Interface mutations in a minibinder against a DUF924 domain-containing protein

The binder covered a surface of helices and loops on its target, a DUF924 domain-containing protein, where aromatic and aliphatic side chains lay among charged ones. All structures and effects on binding were computed with a model, and none was measured.

Target sequence: MNRLATEHTSAQPITPDMIIHFWFEEIEPKQWWIKDAEFDELIKQRYASLLAQAIQGELYHWRATPQGRLAEIIVLDQFSRNIYRDSAKAFAADAIALVLAQEAVAINSDSELKAKQVPFLFMPYMHSESPLVHEVAVRLFSRDAAKGNLDFELRHKAIIDQFGRYPHRNSILDRESTVEEIAFLQQPGSSF

Starting binder, 86 residues: GELTPAEQYQFAVDLFEEFDRSYFYEQYLFEELEAGELTEDEVVAKLEDIFAPVAKQAKNPQLLAAYQALLAEILADFRARAAALR

Modelled complex:
């Protein structure tokens, strides 16, 4: 059975404006950051079909507007982490989200967003395990609308500069941690 | 109970991720304080609120102490920043 057909028969078409309203108006901002199983289930029930479409590139028409580009990135970068928490699949769309963020940045799409929206356009850069991408991320998070998160980008970059990857992802990604990475993870007051 | 080595490793990963999330939330709440949208007491209450479920799930005294220490660190950081605004 076609996955889109199943979800489509049970729900109205989801638009970019609905995603923007959901993320920035409907939910409480703590839900952006804290682990909450009920919230994860809500996103899964509402948006799992939409995420499947996004992974297949089917939301290309959302890229006609800055808000639509942001909505597609949030689905790929953020909803994947809620829907696939504690699974390698949480990170599987990161490259897609990053490329879309790079294209949006190339046309200054961030200049058309509200200040509170801009950090989420840049978040795929922070999620990257590439030192080169983080050199760009520092410049992006230095922009006025994203400056509140610059310190966090610098902390993330320091981890990538030190290890070439995020040690806290190792278990999920079936990657063997080095002794240095294990020691790093066991320093809760010094990590962030 | 006693944690196996694998459980100790997973505990360290979980604590690291909780620390990361708490820092992002503290920054957001501090910006709300600066904007006059929240009071200092409201920020403290919101920060304490995110740790209540985590502390309840802690079955090991060392794990519980680690979450309490994280909360204390975040609150101390916030209070220092709030005092600097005055």
């Amino acid at each position: 059975m076609n996955r889109l057909a199943t979800e489509h028969t049970s729900a109205q078409p989801i638009t970019p404006d609905m995603i923007i309203h959901f993320w920035f108006e409907e939910i409480e901002p703590k839900q952006w950051w804290i682990k909450d199983a009920e919230f994860d289930e809500l996103i899964k029930q509402r948006y799992a079909s939409l995420l499947a479409q996004a992974i297949q590139g089917e939301l290309y028409h959302w890229r006609a507007t800055p808000q639509g580009r942001l909505a597609e990135i949030i689905v790929l970068d953020q909803f994947s982490r809620n829907i696939y928490r504690d699974s390698a699949k949480a990170f599987a769309a990161d490259a897609i989200a990053l490329v879309l963020a790079q294209e949006a940045v190339a046309i200054n799409s961030d200049s058309e967003l509200k200040a509170k929206q801009v950090p989420f356009l840049f978040m795929p850069y922070m999620h990257s395990e590439s030192p080169l991408v983080h050199e760009v991320a520092v410049r992006l998070f230095s922009r006025d609308a994203a400056k509140g998160n610059l310190d966090f980008e610098l902390r993330h970059k320091a981890i990538i500069d030190q290890f070439g990857r995020y040690p806290h992802r190792n278990s999920i990604l079936d990657r063997e941690s080095t002794v240095e990475e294990i020691a790093f993870l066991q320093q809760p007051g010094s990590s962030f | 109970g006693e944690l196996t080595p694998a459980e100790q490793y997973q505990f360290a990963v979980d604590l690291f991720e909780e620390f990361d999330r708490s820092y992002f939330y503290e920054q957001y709440l501090f910006e709300e304080l600066e904007a006059g949208e929240l009071t200092e007491d409201e920020v403290v209450a919101k920060l304490e609120d995110i740790f209540a479920p985590v502390a309840k799930q802690a079955k090991n005294p060392q794990l519980l102490a680690a979450y309490q220490a994280l909360l204390a660190e975040i609150l101390a950081d916030f209070r220092a920043r709030a005092a600097a605004l005055r």

Binder helix 1 ran from target L185 and H168, past F152, to W33 and P29, while helix 2 met target K30 and I34. Each trial mutated the working design, the best binder up to that point, and mutations were carried forward only where stated.

1. V13P/Y23V changed two helix 1 residues that rested against target H168 and F152, respectively. The predicted verdict was a loss. V23 still met F152, but P13 only grazed H168. Proline probably disturbed the helix, although the two mutations were not separated.

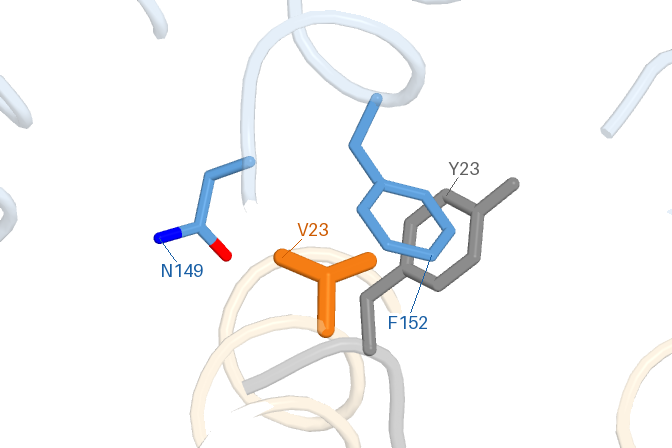
Y23V near target N149 and F152, with the old binder overlaid on the new pose (old side chain gray, new orange, target residues blue). Dashes in these pictures mark polar contacts in a single prediction; the text goes by what most predictions agree on, which may be fewer bonds.

2. F16L/F24L replaced two helix 1 rings: F16 touched target I159, H168, F184, L185, S191 and F192, and F24 touched W33, M126, F152 and H156. The modelled interface was worse than that of the working design. L16 reached only H168 and F192, and L24 met W33 and M123. Leucine may have underfilled the broad site around position 16, though either mutation could have contributed.

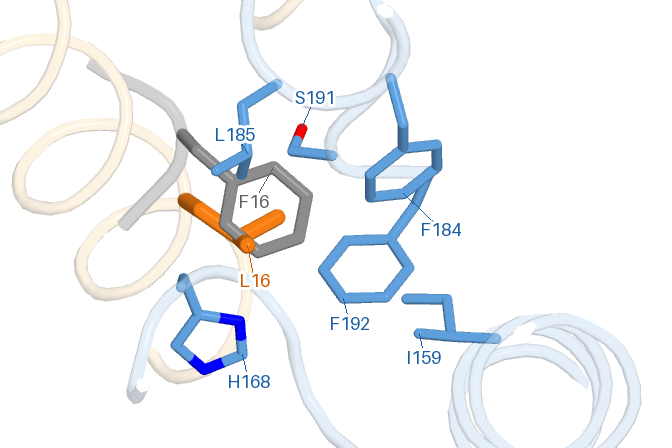
F16L among target I159, H168, F184 and F192.

3. F24Q/A65E altered the ring lying against target W33, M126, F152 and H156, and a helix 3 alanine with no stable target contact. In predicted binding, the advantage went to the variant, and both mutations were kept. Q24 retained W33 and F152, E65 stayed off the interface, and binder Y25 gained target I34. These contacts did not clearly explain the gain.

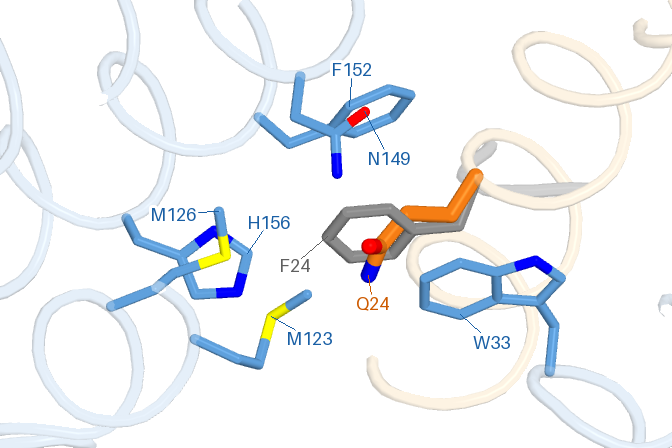
F24Q with target W33, M126, F152 and H156.

4. F16R put a charge in place of the ring contacting target I159, H168, F184 and F192. It seemed to diminish computed affinity. R16 lay instead against Q187 and P188 and hydrogen-bonded to the Q186 backbone, while binder Y9, A12 and V13 lost contacts. The largely hydrophobic site probably suited arginine poorly.

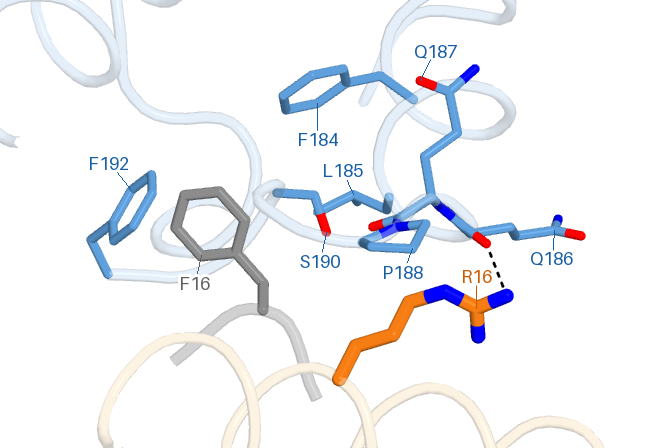
F16R near target F184, Q186, Q187 and P188.

5. Y25F removed the hydroxyl from a helix 1 tyrosine touching target P29, K30, W33 and I34. With this change, the binder was predicted to bind far worse. F25 kept only K30 and W33. The hydroxyl appeared important, but no hydrogen bond was identified to explain so large an effect.

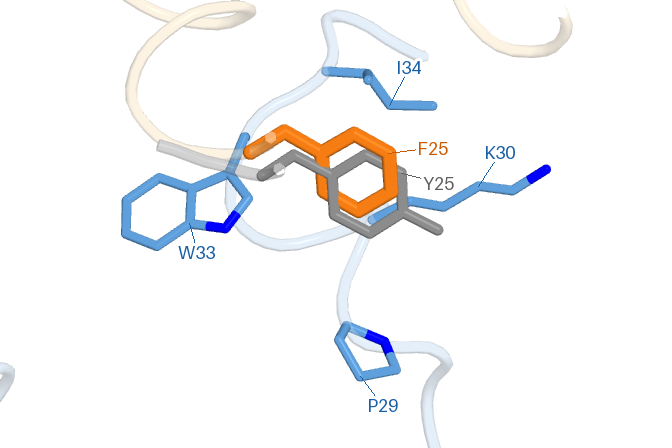
Y25F beside target P29, K30, W33 and I34.

6. D20V replaced a helix 1 aspartate that hydrogen-bonded to target H156 and touched F192. The computed verdict was about neutral, and D20 stayed. V20 lay against F152 and F192, so added nonpolar contact may have offset the lost bond.

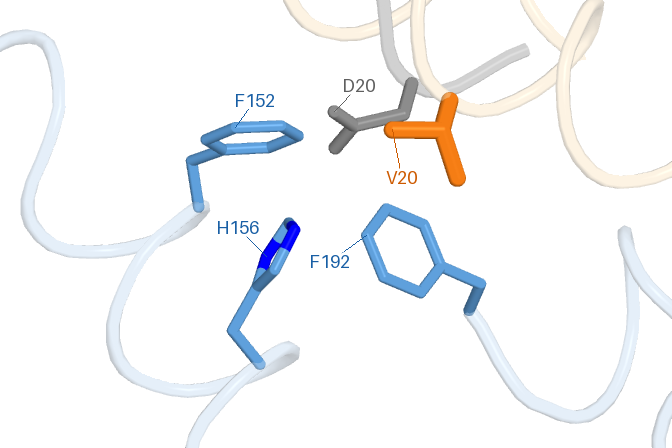
D20V with target F152, H156 and F192.

7. F19R exchanged a helix 1 ring resting on target G189 and F192. The predicted interface was better than that of the working design, and R19 was retained. It hydrogen-bonded to the G189 backbone, and binder Y23 gained a bond to target D151. Arginine plausibly suited this loop because it can donate hydrogen bonds to exposed carbonyls.

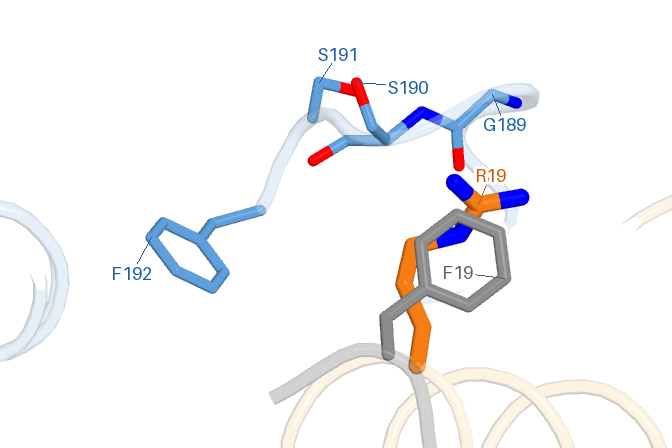
F19R beside target G189, S190, S191 and F192.

8. P53I replaced a helix 2 proline touching target D36. The modelled binding comparison favored the variant, which became the working design. I53 kept D36 and added I34. Extra hydrophobic contact, a more regular helix without proline, or both could have been responsible.

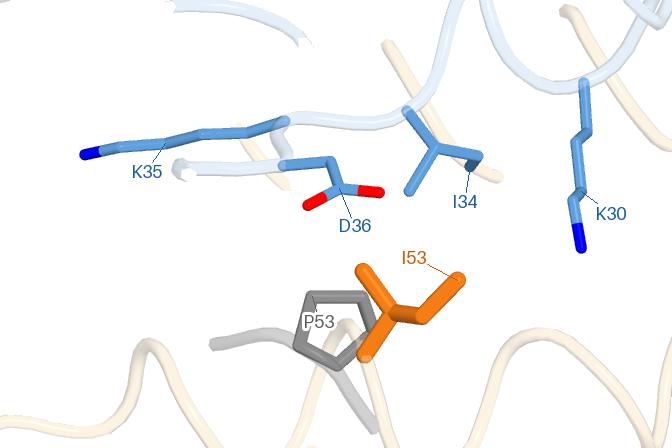
P53I near target I34 and D36.

9. A12F enlarged a helix 1 residue lying against target L185 and Q186. Predicted affinity seemed essentially intact, and A12 remained. F12 touched the same two residues, suggesting that the ring found room but little more to grip.

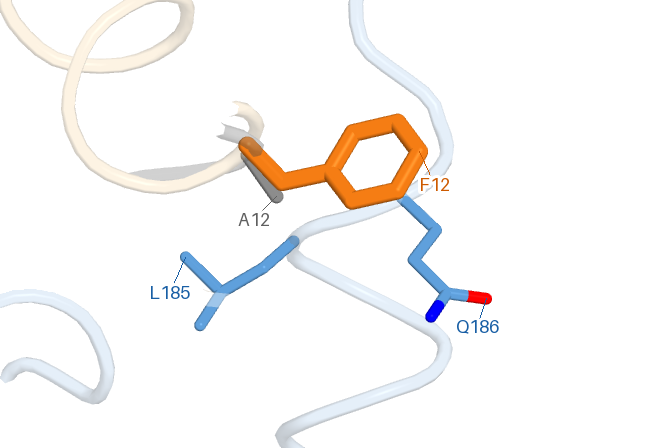
A12F with target L185 and Q186.

10. F16K/R19A removed the ring against target I159, H168, F184, L185 and S191, and the arginine against G189. The resulting binder was expected to bind worse. K16 touched L185 and hydrogen-bonded to S190, while A19 had no lasting contact. A charge again seemed a poor substitute for F16, although losing R19 may have added to the cost.

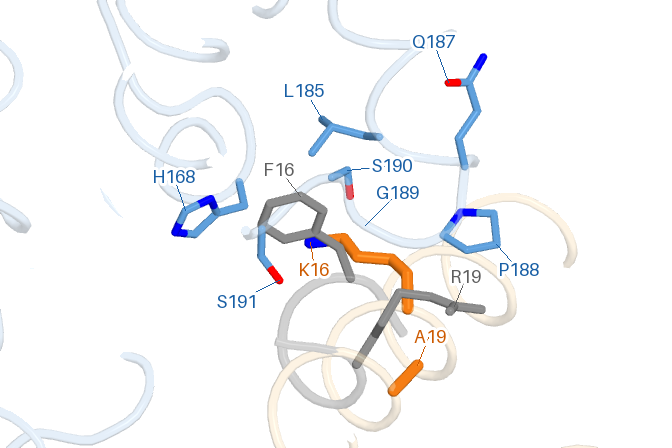
F16K/R19A near target H168, L185, G189 and S190.

11. E32Q/D49Y neutralized two acids: E32 on helix 1 brushed target K116, and D49 on helix 2 formed a salt bridge with K30. The pair was computed to be a loss. Q32 made no stable contact, Y49 scarcely reached K30, and the binder shifted on the target. The salt bridge may have helped set its position, but this trial did not isolate it.

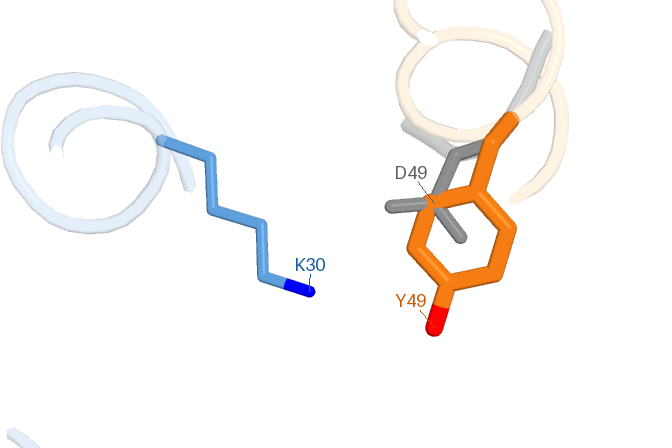
D49Y beside target K30.

12. Y28D replaced a helix 1 ring lying on target P29 and W32. Its modelled interface fell short of the working design's. D28 kept W32 and hydrogen-bonded to W33, but the P29 contact and the bridge from binder D49 to target K30 disappeared. A small acid probably covered this proline and tryptophan patch less well.

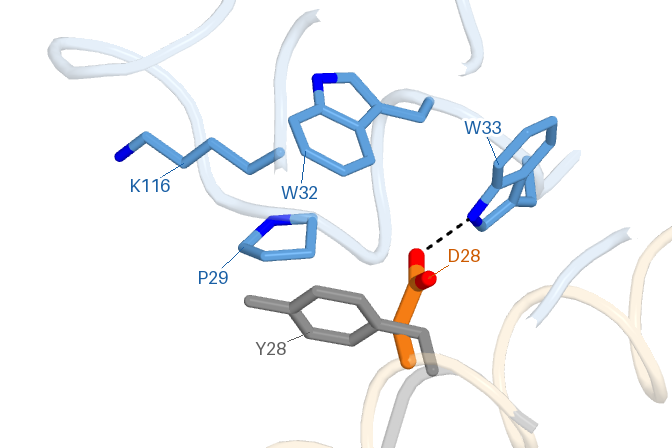
Y28D with target P29, W32 and W33.

13. V13I added one carbon to a side chain touching target H168. Predicted binding was roughly a tie, so V13 stayed. I13 met the same histidine, suggesting that either branched aliphatic residue sufficed.

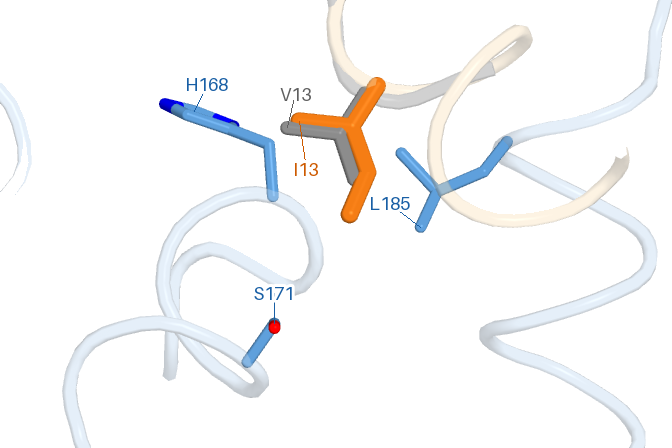
V13I near target H168, S171 and L185.

14. F16V/Q57N shortened F16, which touched target I159, H168, F184, L185 and S191, and helix 2 Q57, which touched K35. The pair seemed to diminish modelled affinity greatly. V16 met only Q186 and Q187, binder Y9 changed partners, and N57 hydrogen-bonded to the K35 backbone. Vacating the phenylalanine site was the likelier cause, though Q57N was not tested alone.

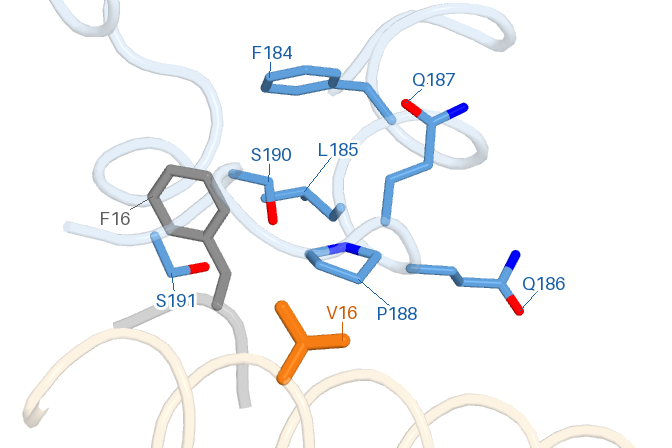
F16V near target F184, L185, Q186 and Q187.

15. Y23E/I50Y changed a helix 1 tyrosine on target F152 and a helix 2 isoleucine on K30 and I34. This binder was predicted to bind better, and both mutations were carried forward. E23 kept F152 and formed a salt bridge with R155. Y50 rested on I34, which binder V54 now also reached. Charge pairing, better coverage of I34, or both may have helped.

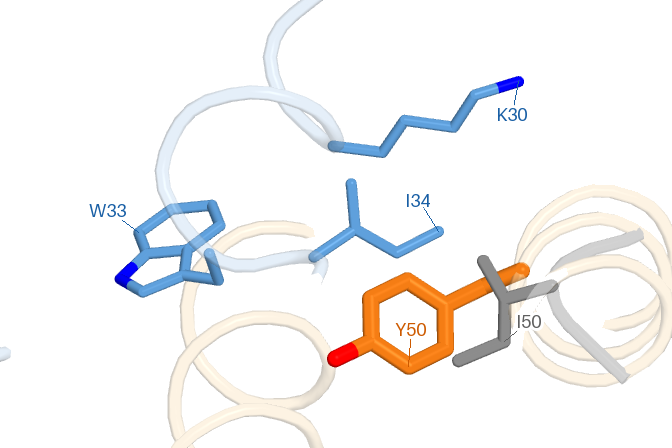
I50Y with target K30, W33 and I34.

16. E17Y/Y25Q altered helix 1 residues touching target H168 (E17) and K30 and W33 (Y25). The predicted verdict was a large loss. Both new residues kept those partners, but contacts elsewhere lapsed, including a salt bridge from binder E32 to target K116. Given trial 5, removal of Y25 was the more probable cause.

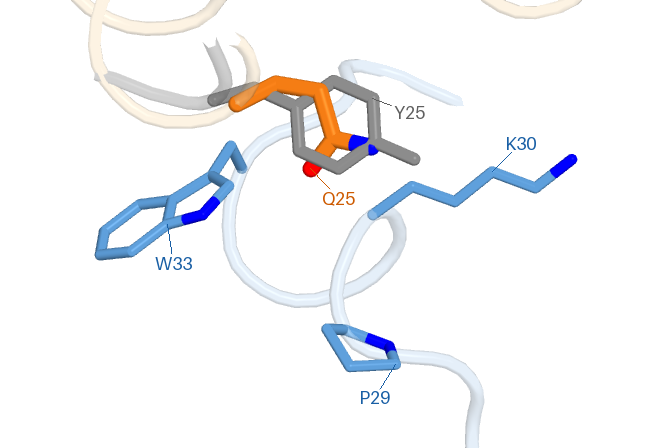
Y25Q beside target P29, K30 and W33.

17. F16L/Y25V replaced one ring against target I159, H168 and F184 and another against K30 and W33. The computed interface was far worse than that of the working design. L16 made only glancing contacts, V25 kept just W33, and the salt bridges of binder E32 and D49 were lost. Smaller aliphatic residues apparently could not stand in for both rings.

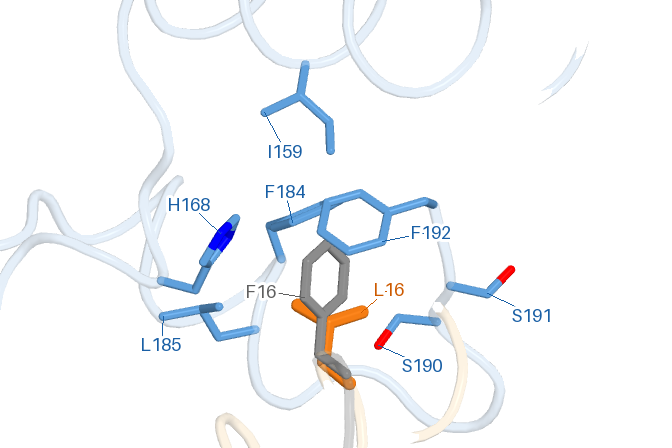
F16L among target I159, H168, F184 and L185.

The best design overall came from trial 15 and carried F19R/Y23E/F24Q/I50Y/P53I/A65E. It was predicted to bind far better than the starting binder, and its interface was modelled with confidence.

Final binder: GELTPAEQYQFAVDLFEERDRSEQYEQYLFEELEAGELTEDEVVAKLEDYFAIVAKQAKNPQLLEAYQALLAEILADFRARAAALR

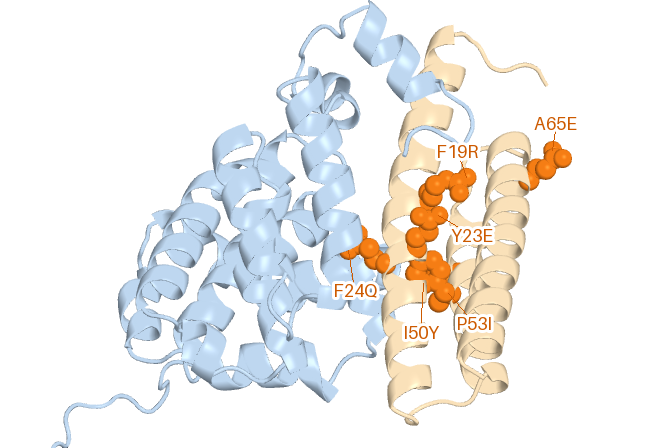
The final complex, with the target pale blue, the binder pale orange and side chains differing from the start shown as orange spheres.

The predictions favored a binder anchored by aromatic residues on helix 1: F16 against target I159, H168 and F184, Y25 with its hydroxyl against K30 and W33, and Y28 over P29, W32 and W33. Between these anchors, polar residues were accommodated, with Q24 beside target W33 and F152 and E23 paired with R155, although each arrived with a second mutation. Arginine was preferred to phenylalanine at binder position 19, even though its contact did not persist in the final model. On helix 2, the favored arrangement placed I53, Y50 and V54 around target I34 and kept D49 opposite K30. Binder positions 12, 13 and 20 tolerated phenylalanine, isoleucine and valine, respectively, without benefit. The predictions argued against smaller or positively charged residues at 16, every tested replacement of Y25 and aspartate at 28, and, less certainly, against proline at 13 and loss of the acid at 49.